# Side-chain replacements in a minibinder against a Rhodococcus ESX-1 secretion-associated protein

The target is an ESX-1 secretion-associated protein from Rhodococcus.

Target sequence: MNLNVDPEALEGFARRTDELSAQCVQAADHVEQWLTLDASDVGVIFQLVLSQVNDMRDVLVENCDSLRRLTEGSAQSLADAASSYREQEAANAARLAAVMARLS

Starting binder sequence: MSEEFIDRVKDIGSTNYRKNNKPLRKLEEIRDDPDIGVDPEAIREIERRIREVNGRFLEQISAIISL

A model of the two together, with the target as the first chain:
């Protein structure tokens, strides 16, 4: 029995976390699509509005990228932990097999 | 790492919330000021787009925190 860790569960968690990282890219694309303005969007108030919307767009895009980086890093750490755990279990099984072979 | 990770995600969300308030209030002032002479429906569309992207961002925060 695994102690506190199931490698399959870790890998599943890593895949879900990686999916969330990909969703952060989609969120940034959504921000770019919906908050990119031109003169026809705002008419005569263009200069009053443009700097406010651009600043908000830039902050949101950067925040989405920060979320992407954090979730991507977490997903990689979870995948690495799963791989390390599987290697440990394989080594333990090989040691047991070697012991059993000597007893026969 | 889970608790540190969640705190960093919440910090990003808090920064987004603080940064959004001033632009939204400025747009409301522009929309409601008759001297500026802007089409209020153009401003309402921009406000609608801002609410849409903020909602999507909050959904992303919530999804990550619920992980």
């Amino acid at each position: 029995m695994n102690l506190n860790v199931d490698p399959e569960a870790l890998e599943g968690f890593a895949r879900r976390t990686d999916e969330l990282s990909a969703q952060c890219v989609q969120a940034a694309d959504h921000v770019e699509q919906w908050l990119t303005l031109d003169a026809s969007d705002v008419g005569v108030i263009f200069q009053l509005v443009l700097s406010q919307v651009n600043d908000m767009r830039d902050v949101l895009v950067e925040n989405c990228d920060s979320l992407r980086r954090l979730t991507e890093g977490s997903a990689q750490s979870l995948a690495d932990a799963a791989s390390s755990y599987r290697e440990q279990e394989a080594a333990n099984a090989a040691r047991l097999a070697a012991v059993m072979a000597r007893l026969s | 790492m889970s608790e540190e990770f969640i705190d960093r995600v919440k910090d990003i969300g808090s920064t987004n919330y603080r940064k959004n308030n001033k632009p939204l209030r400025k747009l409301e002032e522009i929309r409601d000021d008759p001297d500026i002479g802007v089409d209020p429906e153009a401003i309402r569309e921009i406000e609608r787009r801002i609410r849409e992207v903020n909602g999507r961002f909050l959904e992303q925060i919530s999804a990550i925190i619920s992980l």

All structures and effects on binding described here are computed, and none has been tested in the laboratory.

## Step 1: R49Q

R49Q, in the binder's second helix, leaves predicted affinity about the same. The arginine lies against target W34, whereas the glutamine hydrogen-bonds to target H30 and the binder shifts its position. One interaction may simply offset the other. The starting sequence remains the working design.

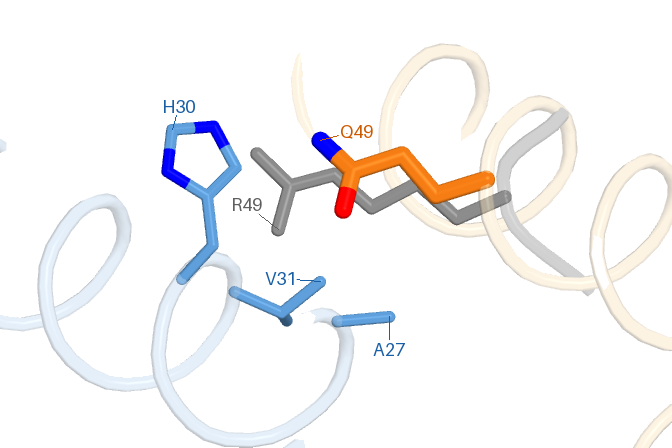
R49Q with target A27, H30 and V31, the old binder overlaid on the new pose; in the close-ups the old side chain is gray, the new one orange and the target's residues blue. Only one of the repeated predictions is pictured each time, with dashes for its possible hydrogen bonds; the text follows the consensus of the predictions, so the two can differ.

## Step 2: L27F

With L27F, in the first helix, the modelled interface deteriorates. The leucine only grazes target V49, and with phenylalanine the binder cannot be placed reliably. A rigid ring may be hard to accommodate here, although no dependable structure shows this. L27 stays.

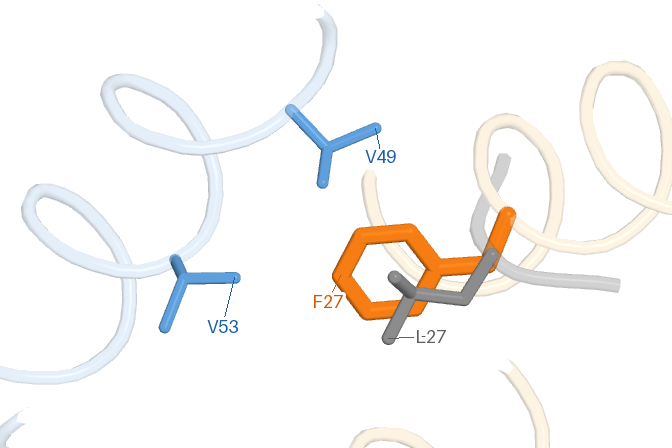
L27F beside target V49 and V53.

## Step 3: E52V

Predicted affinity increases with E52V, in the second helix. The glutamate hydrogen-bonds to target H30 and rests against both H30 and W34. Valine keeps only the W34 contact, while binder R56 takes up a hydrogen bond to H30 and reaches target Q26. A small nonpolar group plausibly suits the tryptophan ring and frees the histidine for another partner. E52V enters the working design.

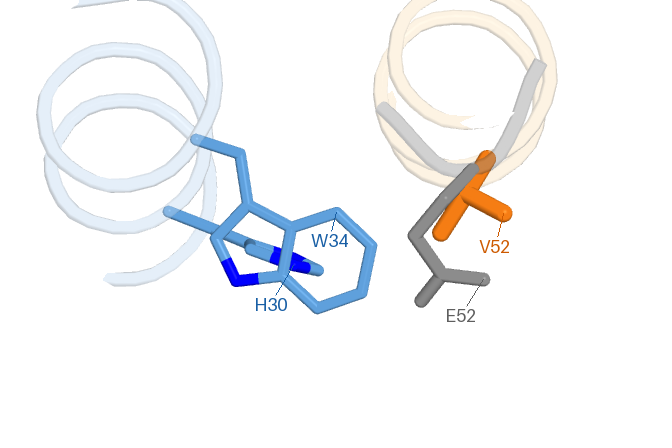
E52V beside target H30 and W34.

## Step 4: P23T

P23T makes no appreciable difference to the modelled interface. Proline and threonine both meet target M56 from the first helix. Binder K19 gains a salt bridge with target D55, but binder L24 and L27 lose contact with target M56 and Q52, respectively. These changes appear to balance, and P23 is retained.

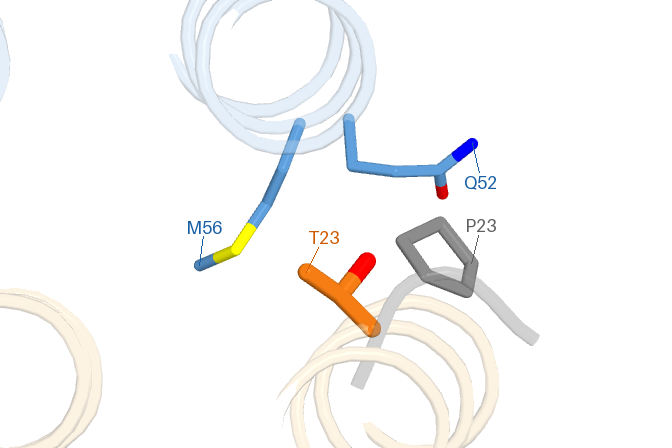
P23T beside target Q52 and M56.

## Step 5: K26R/I43E/R56Q

Predicted affinity decreases with K26R/I43E/R56Q. Binder position 26 moves from target Q52 to V49. I43 sits against target V49, but the glutamate replacing it finds no lasting partner. Q56 preserves the hydrogen bond to target H30 while losing Q26 and A27. Trading a hydrophobic contact for an unpaired charge could be costly, as could shortening residue 56, but the effects cannot be separated. The set is discarded.

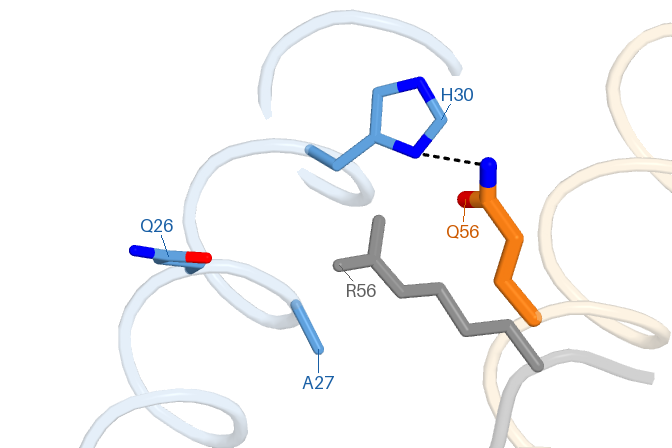
R56Q beside target Q26, A27 and H30.

## Step 6: I64W

The modelled interface deteriorates sharply with I64W. Near the end of the second helix, the isoleucine fits against target L20 and L67, and the tryptophan variant yields no trustworthy complex. The indole is probably too large for a site that suits a branched aliphatic chain. I64 stays.

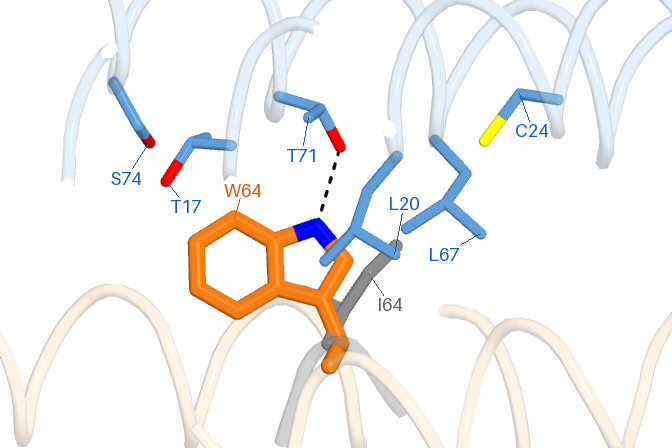
I64W among target T17, L20, C24, L67, T71 and S74.

## Step 7: R49N

R49N brings a large decrease in predicted affinity. In the working design, the arginine lies along target W34 and hydrogen-bonds to its backbone. With asparagine, the binder's placement becomes uncertain. Glutamine was tolerated here, albeit before E52V, so reach may matter more than positive charge. R49 is kept.

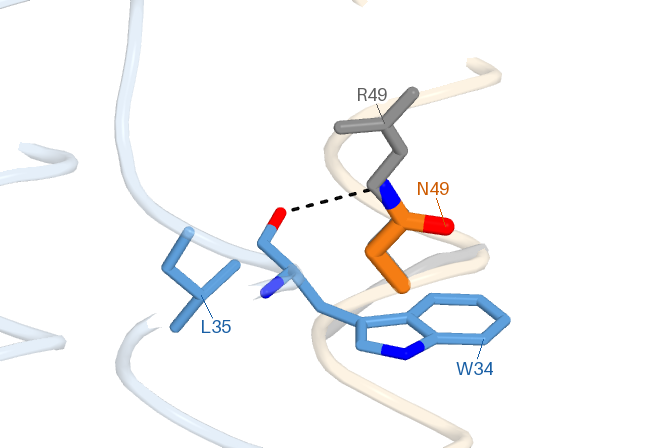
R49N beside target W34 and L35.

## Step 8: L27I/I46Y/R56H

Under L27I/I46Y/R56H, the modelled interface deteriorates. Binder position 27 gives up target Q52 and only brushes V49. Y46 engages target L37 and F46, where the isoleucine made only glancing contacts. H56 retains target A27 and the hydrogen bond to H30 but loses Q26. Elsewhere, binder L24, I43 and I50 lose hydrophobic contacts, which may outweigh the tyrosine's gains. No single replacement can be blamed, and none is adopted.

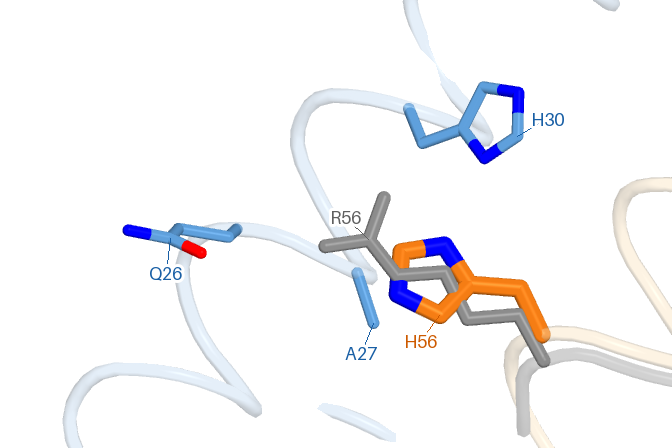
R56H beside target Q26, A27 and H30.

## Step 9: Q60V

Q60V, in the second helix, decreases predicted affinity. The glutamine rests against target Q23, whereas valine makes only faint contact with target Q23, C24, A27 and L67. Binder R56 also loses its hydrogen bond to target H30. A nonpolar, β-branched side chain seems a poor substitute for a flexible amide next to Q23. Q60 stays.

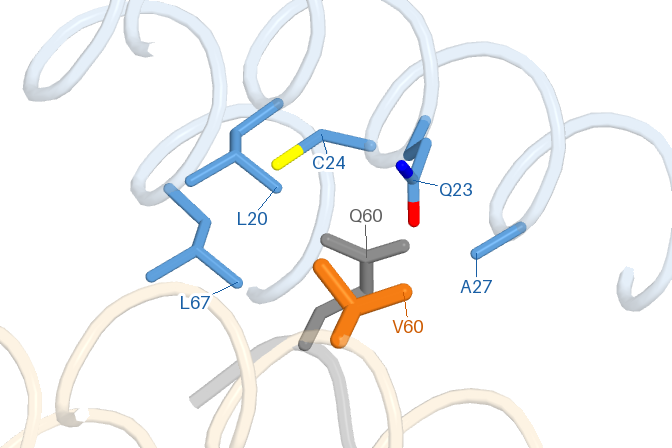
Q60V among target L20, Q23, C24, A27 and L67.

## Step 10: V53S

The modelled interface improves with V53S. From the second helix, valine contacts target H30, V31 and L35, and serine keeps the latter two. Binder I46 now reaches target V42, binder R48 meets W34 and binder M1 meets F13, although binder I30 and I43 leave V49. The serine shows no hydrogen bond to the target, so its smaller size may be what helps, by letting the helix settle differently. V53S is carried forward.

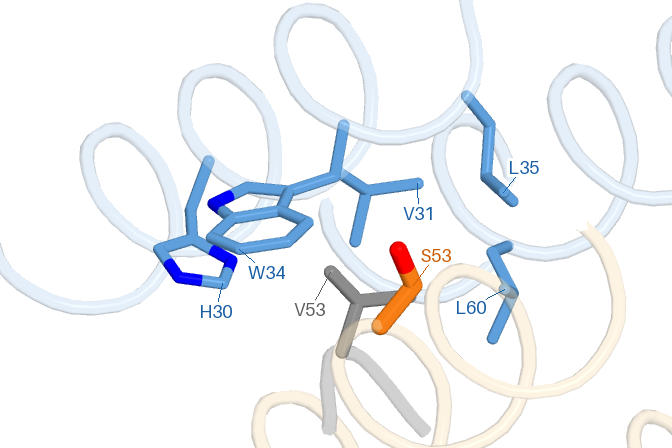
V53S among target H30, V31, W34, L35 and L60.

## Step 11: Q60I

Predicted affinity decreases steeply with Q60I. The glutamine now hydrogen-bonds to target Q23 and contacts C24 and L67, while the isoleucine variant has no reliable binding geometry. Like valine, isoleucine cannot form that side-chain hydrogen bond, which supports a preference for an amide here. The working design is unchanged.

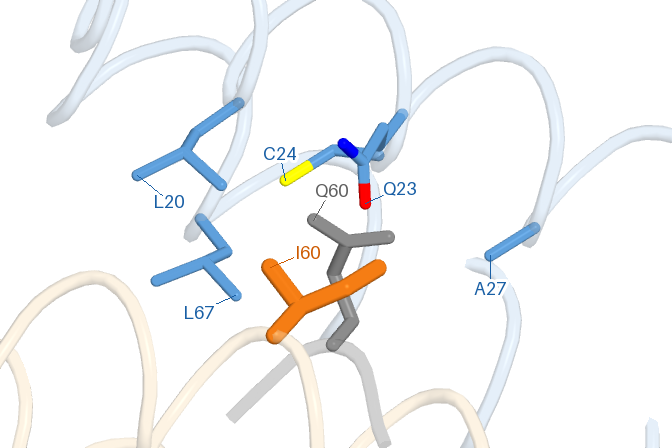
Q60I among target L20, Q23, C24, A27 and L67.

## Step 12: K26R/V38A/A42T

K26R/V38A/A42T increases predicted affinity. Binder position 26 leaves target Q52 for L48 and V49. In the loop between the binder's helices, position 38 switches from target I45 to F46. T42 contacts target V42 and F46, where alanine merely skimmed D41. Binder L27 and I30 also close in on target F46.

Gathering side chains around this aromatic loop residue is a plausible source of the gain. Credit belongs to the set, particularly as K26R was also part of the unfavorable combination in step 5. All three replacements join the working design.

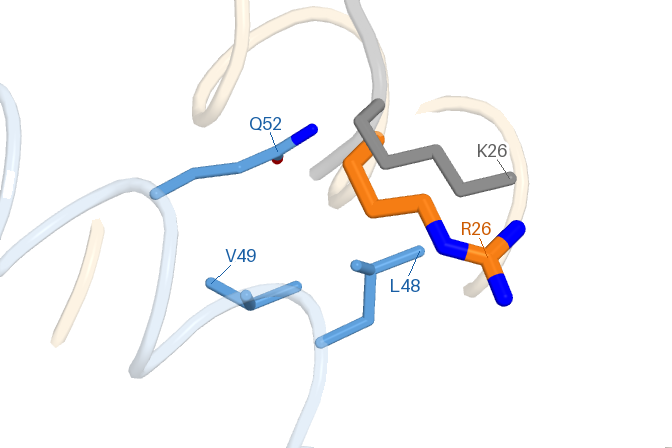
K26R with target L48, V49 and Q52, the old binder overlaid on the new pose.

## Step 13: T15Q

After T15Q, predicted affinity is essentially unchanged. The threonine, in the first helix, has no persistent partner on the target, and the longer glutamine only just reaches target N63. The position appears peripheral, and T15 is retained.

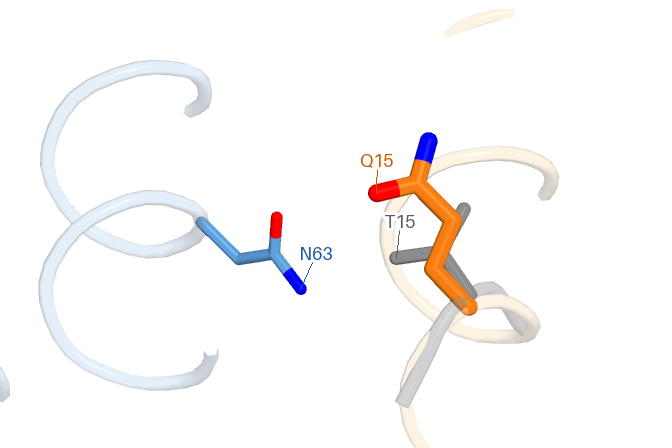
T15Q beside target N63.

## Step 14: F5V

The modelled interface holds steady with F5V. Early in the first helix, the phenylalanine covers target L70, T71 and S74, while valine keeps only a light touch on L70. Binder R26 picks up target Q52, but the contacts do not clearly explain why losing the ring costs so little. F5 stays.

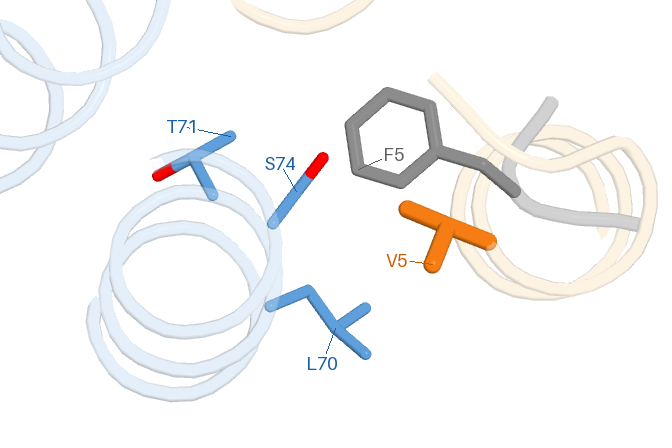
F5V beside target L70, T71 and S74.

## Step 15: T15Q/K19A/N20A

With T15Q/K19A/N20A, predicted affinity decreases. Q15 gains a hydrogen bond to target N63, and the alanines at 19 and 20 still meet target V59 and M56, respectively. Farther along, binder L27 and I30 lose target F46, and binder R26 loses L48. Because T15Q alone is neutral, suspicion falls on the alanines, whose smaller surfaces may seat the first helix less well. The set is not adopted.

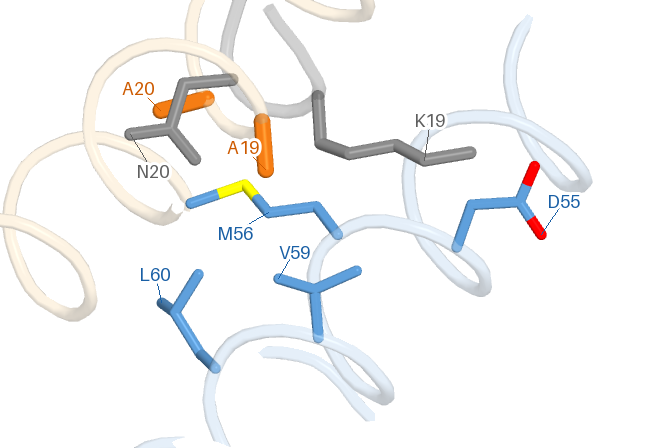
K19A and N20A beside target D55, M56, V59 and L60.

## Step 16: F5V/E45R/Q60I

The modelled interface deteriorates with F5V/E45R/Q60I. V5 only grazes target S74 in place of the ring's broad contact. R45 hydrogen-bonds to the backbone of target D41, where the glutamate had no stable partner. I60 contacts target Q23 and A27, but the hydrogen bond to Q23 is gone. The earlier single replacements make Q60I the likeliest cause, although E45R is never tested alone. The working design stands.

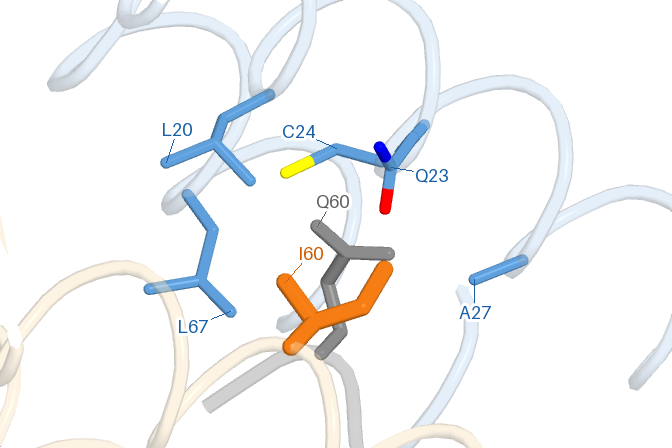
Q60I among target L20, Q23, C24, A27 and L67.

## Step 17: M1K/P23K/R56Y

M1K/P23K/R56Y produces a large decrease in predicted affinity. At the binder's N-terminus, lysine loses the methionine's contact with target T17. K23 turns the proline's contact with target Q52 into a hydrogen bond, touches target M56 and forms a salt bridge with D55. Y56 stays against target A27 and H30 but lacks the arginine's hydrogen bond to the Q23 backbone. Binder R26 also leaves target L48 and V49. The new polar interactions apparently fail to compensate, and the loss cannot be assigned to one replacement. None is kept.

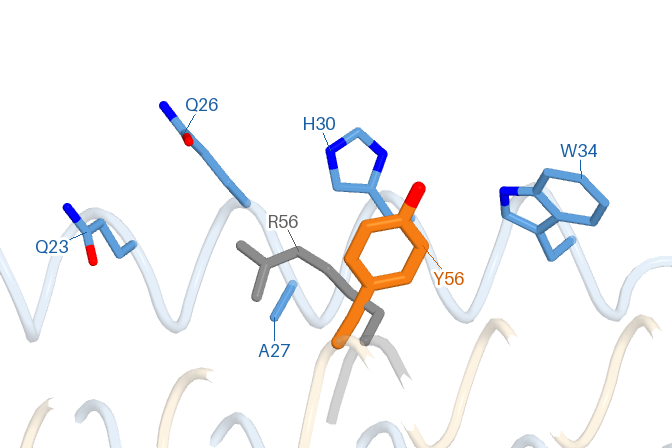
R56Y among target Q23, Q26, A27, H30 and W34.

## Final design

The best design is the one from step 12, carrying K26R/V38A/A42T/E52V/V53S. Its predicted affinity is far higher than that of the starting binder, and its interface is modelled with confidence.

Final sequence: MSEEFIDRVKDIGSTNYRKNNKPLRRLEEIRDDPDIGADPETIREIERRIRVSNGRFLEQISAIISL

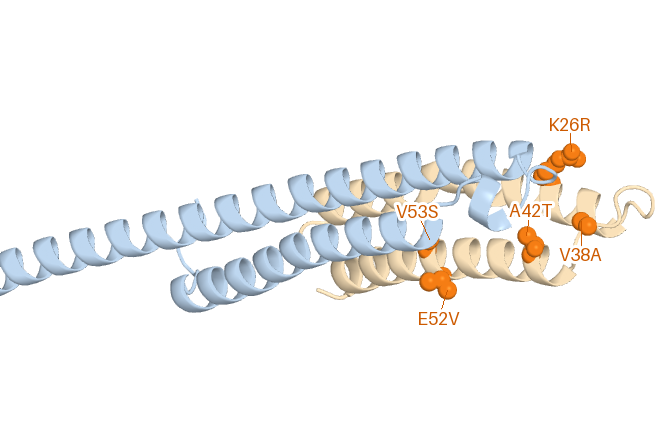
The final complex, with the target pale blue, the binder pale orange and the side chains that differ from the start as orange spheres.

## What the predictions favor

The predictions favor a largely hydrophobic interface with specific polar contacts. Binder V9, I12, F57, I61 and I64 surround target L67, and I64 also meets target L20, where isoleucine is strongly preferred to tryptophan. Binder Q60 supplies an amide for target Q23, and neither valine nor isoleucine substitutes well. Binder R56 hydrogen-bonds to the backbone of the same residue. Every variant replacing R56 fares worse, though each carries other changes.

Around target H30 to L35, the favored pattern is nonpolar valine at binder position 52, a small serine at 53, and a side chain longer than asparagine at 49. Binder L27, I30, A38, T42, I43 and I46 enclose target F46, with binder R26 against neighboring L48 and V49. Compact, mostly aliphatic side chains appear to suit this cluster, and phenylalanine at 27 is disfavored.

Binder positions 5, 15 and 23 tolerate the single replacements tried, whereas trimming both 19 and 20 to alanine appears costly. Overall, the predictions argue against large rings at 27 and 64, and against adding hydrogen bonds or salt bridges at the expense of existing packing or the bond to target Q23.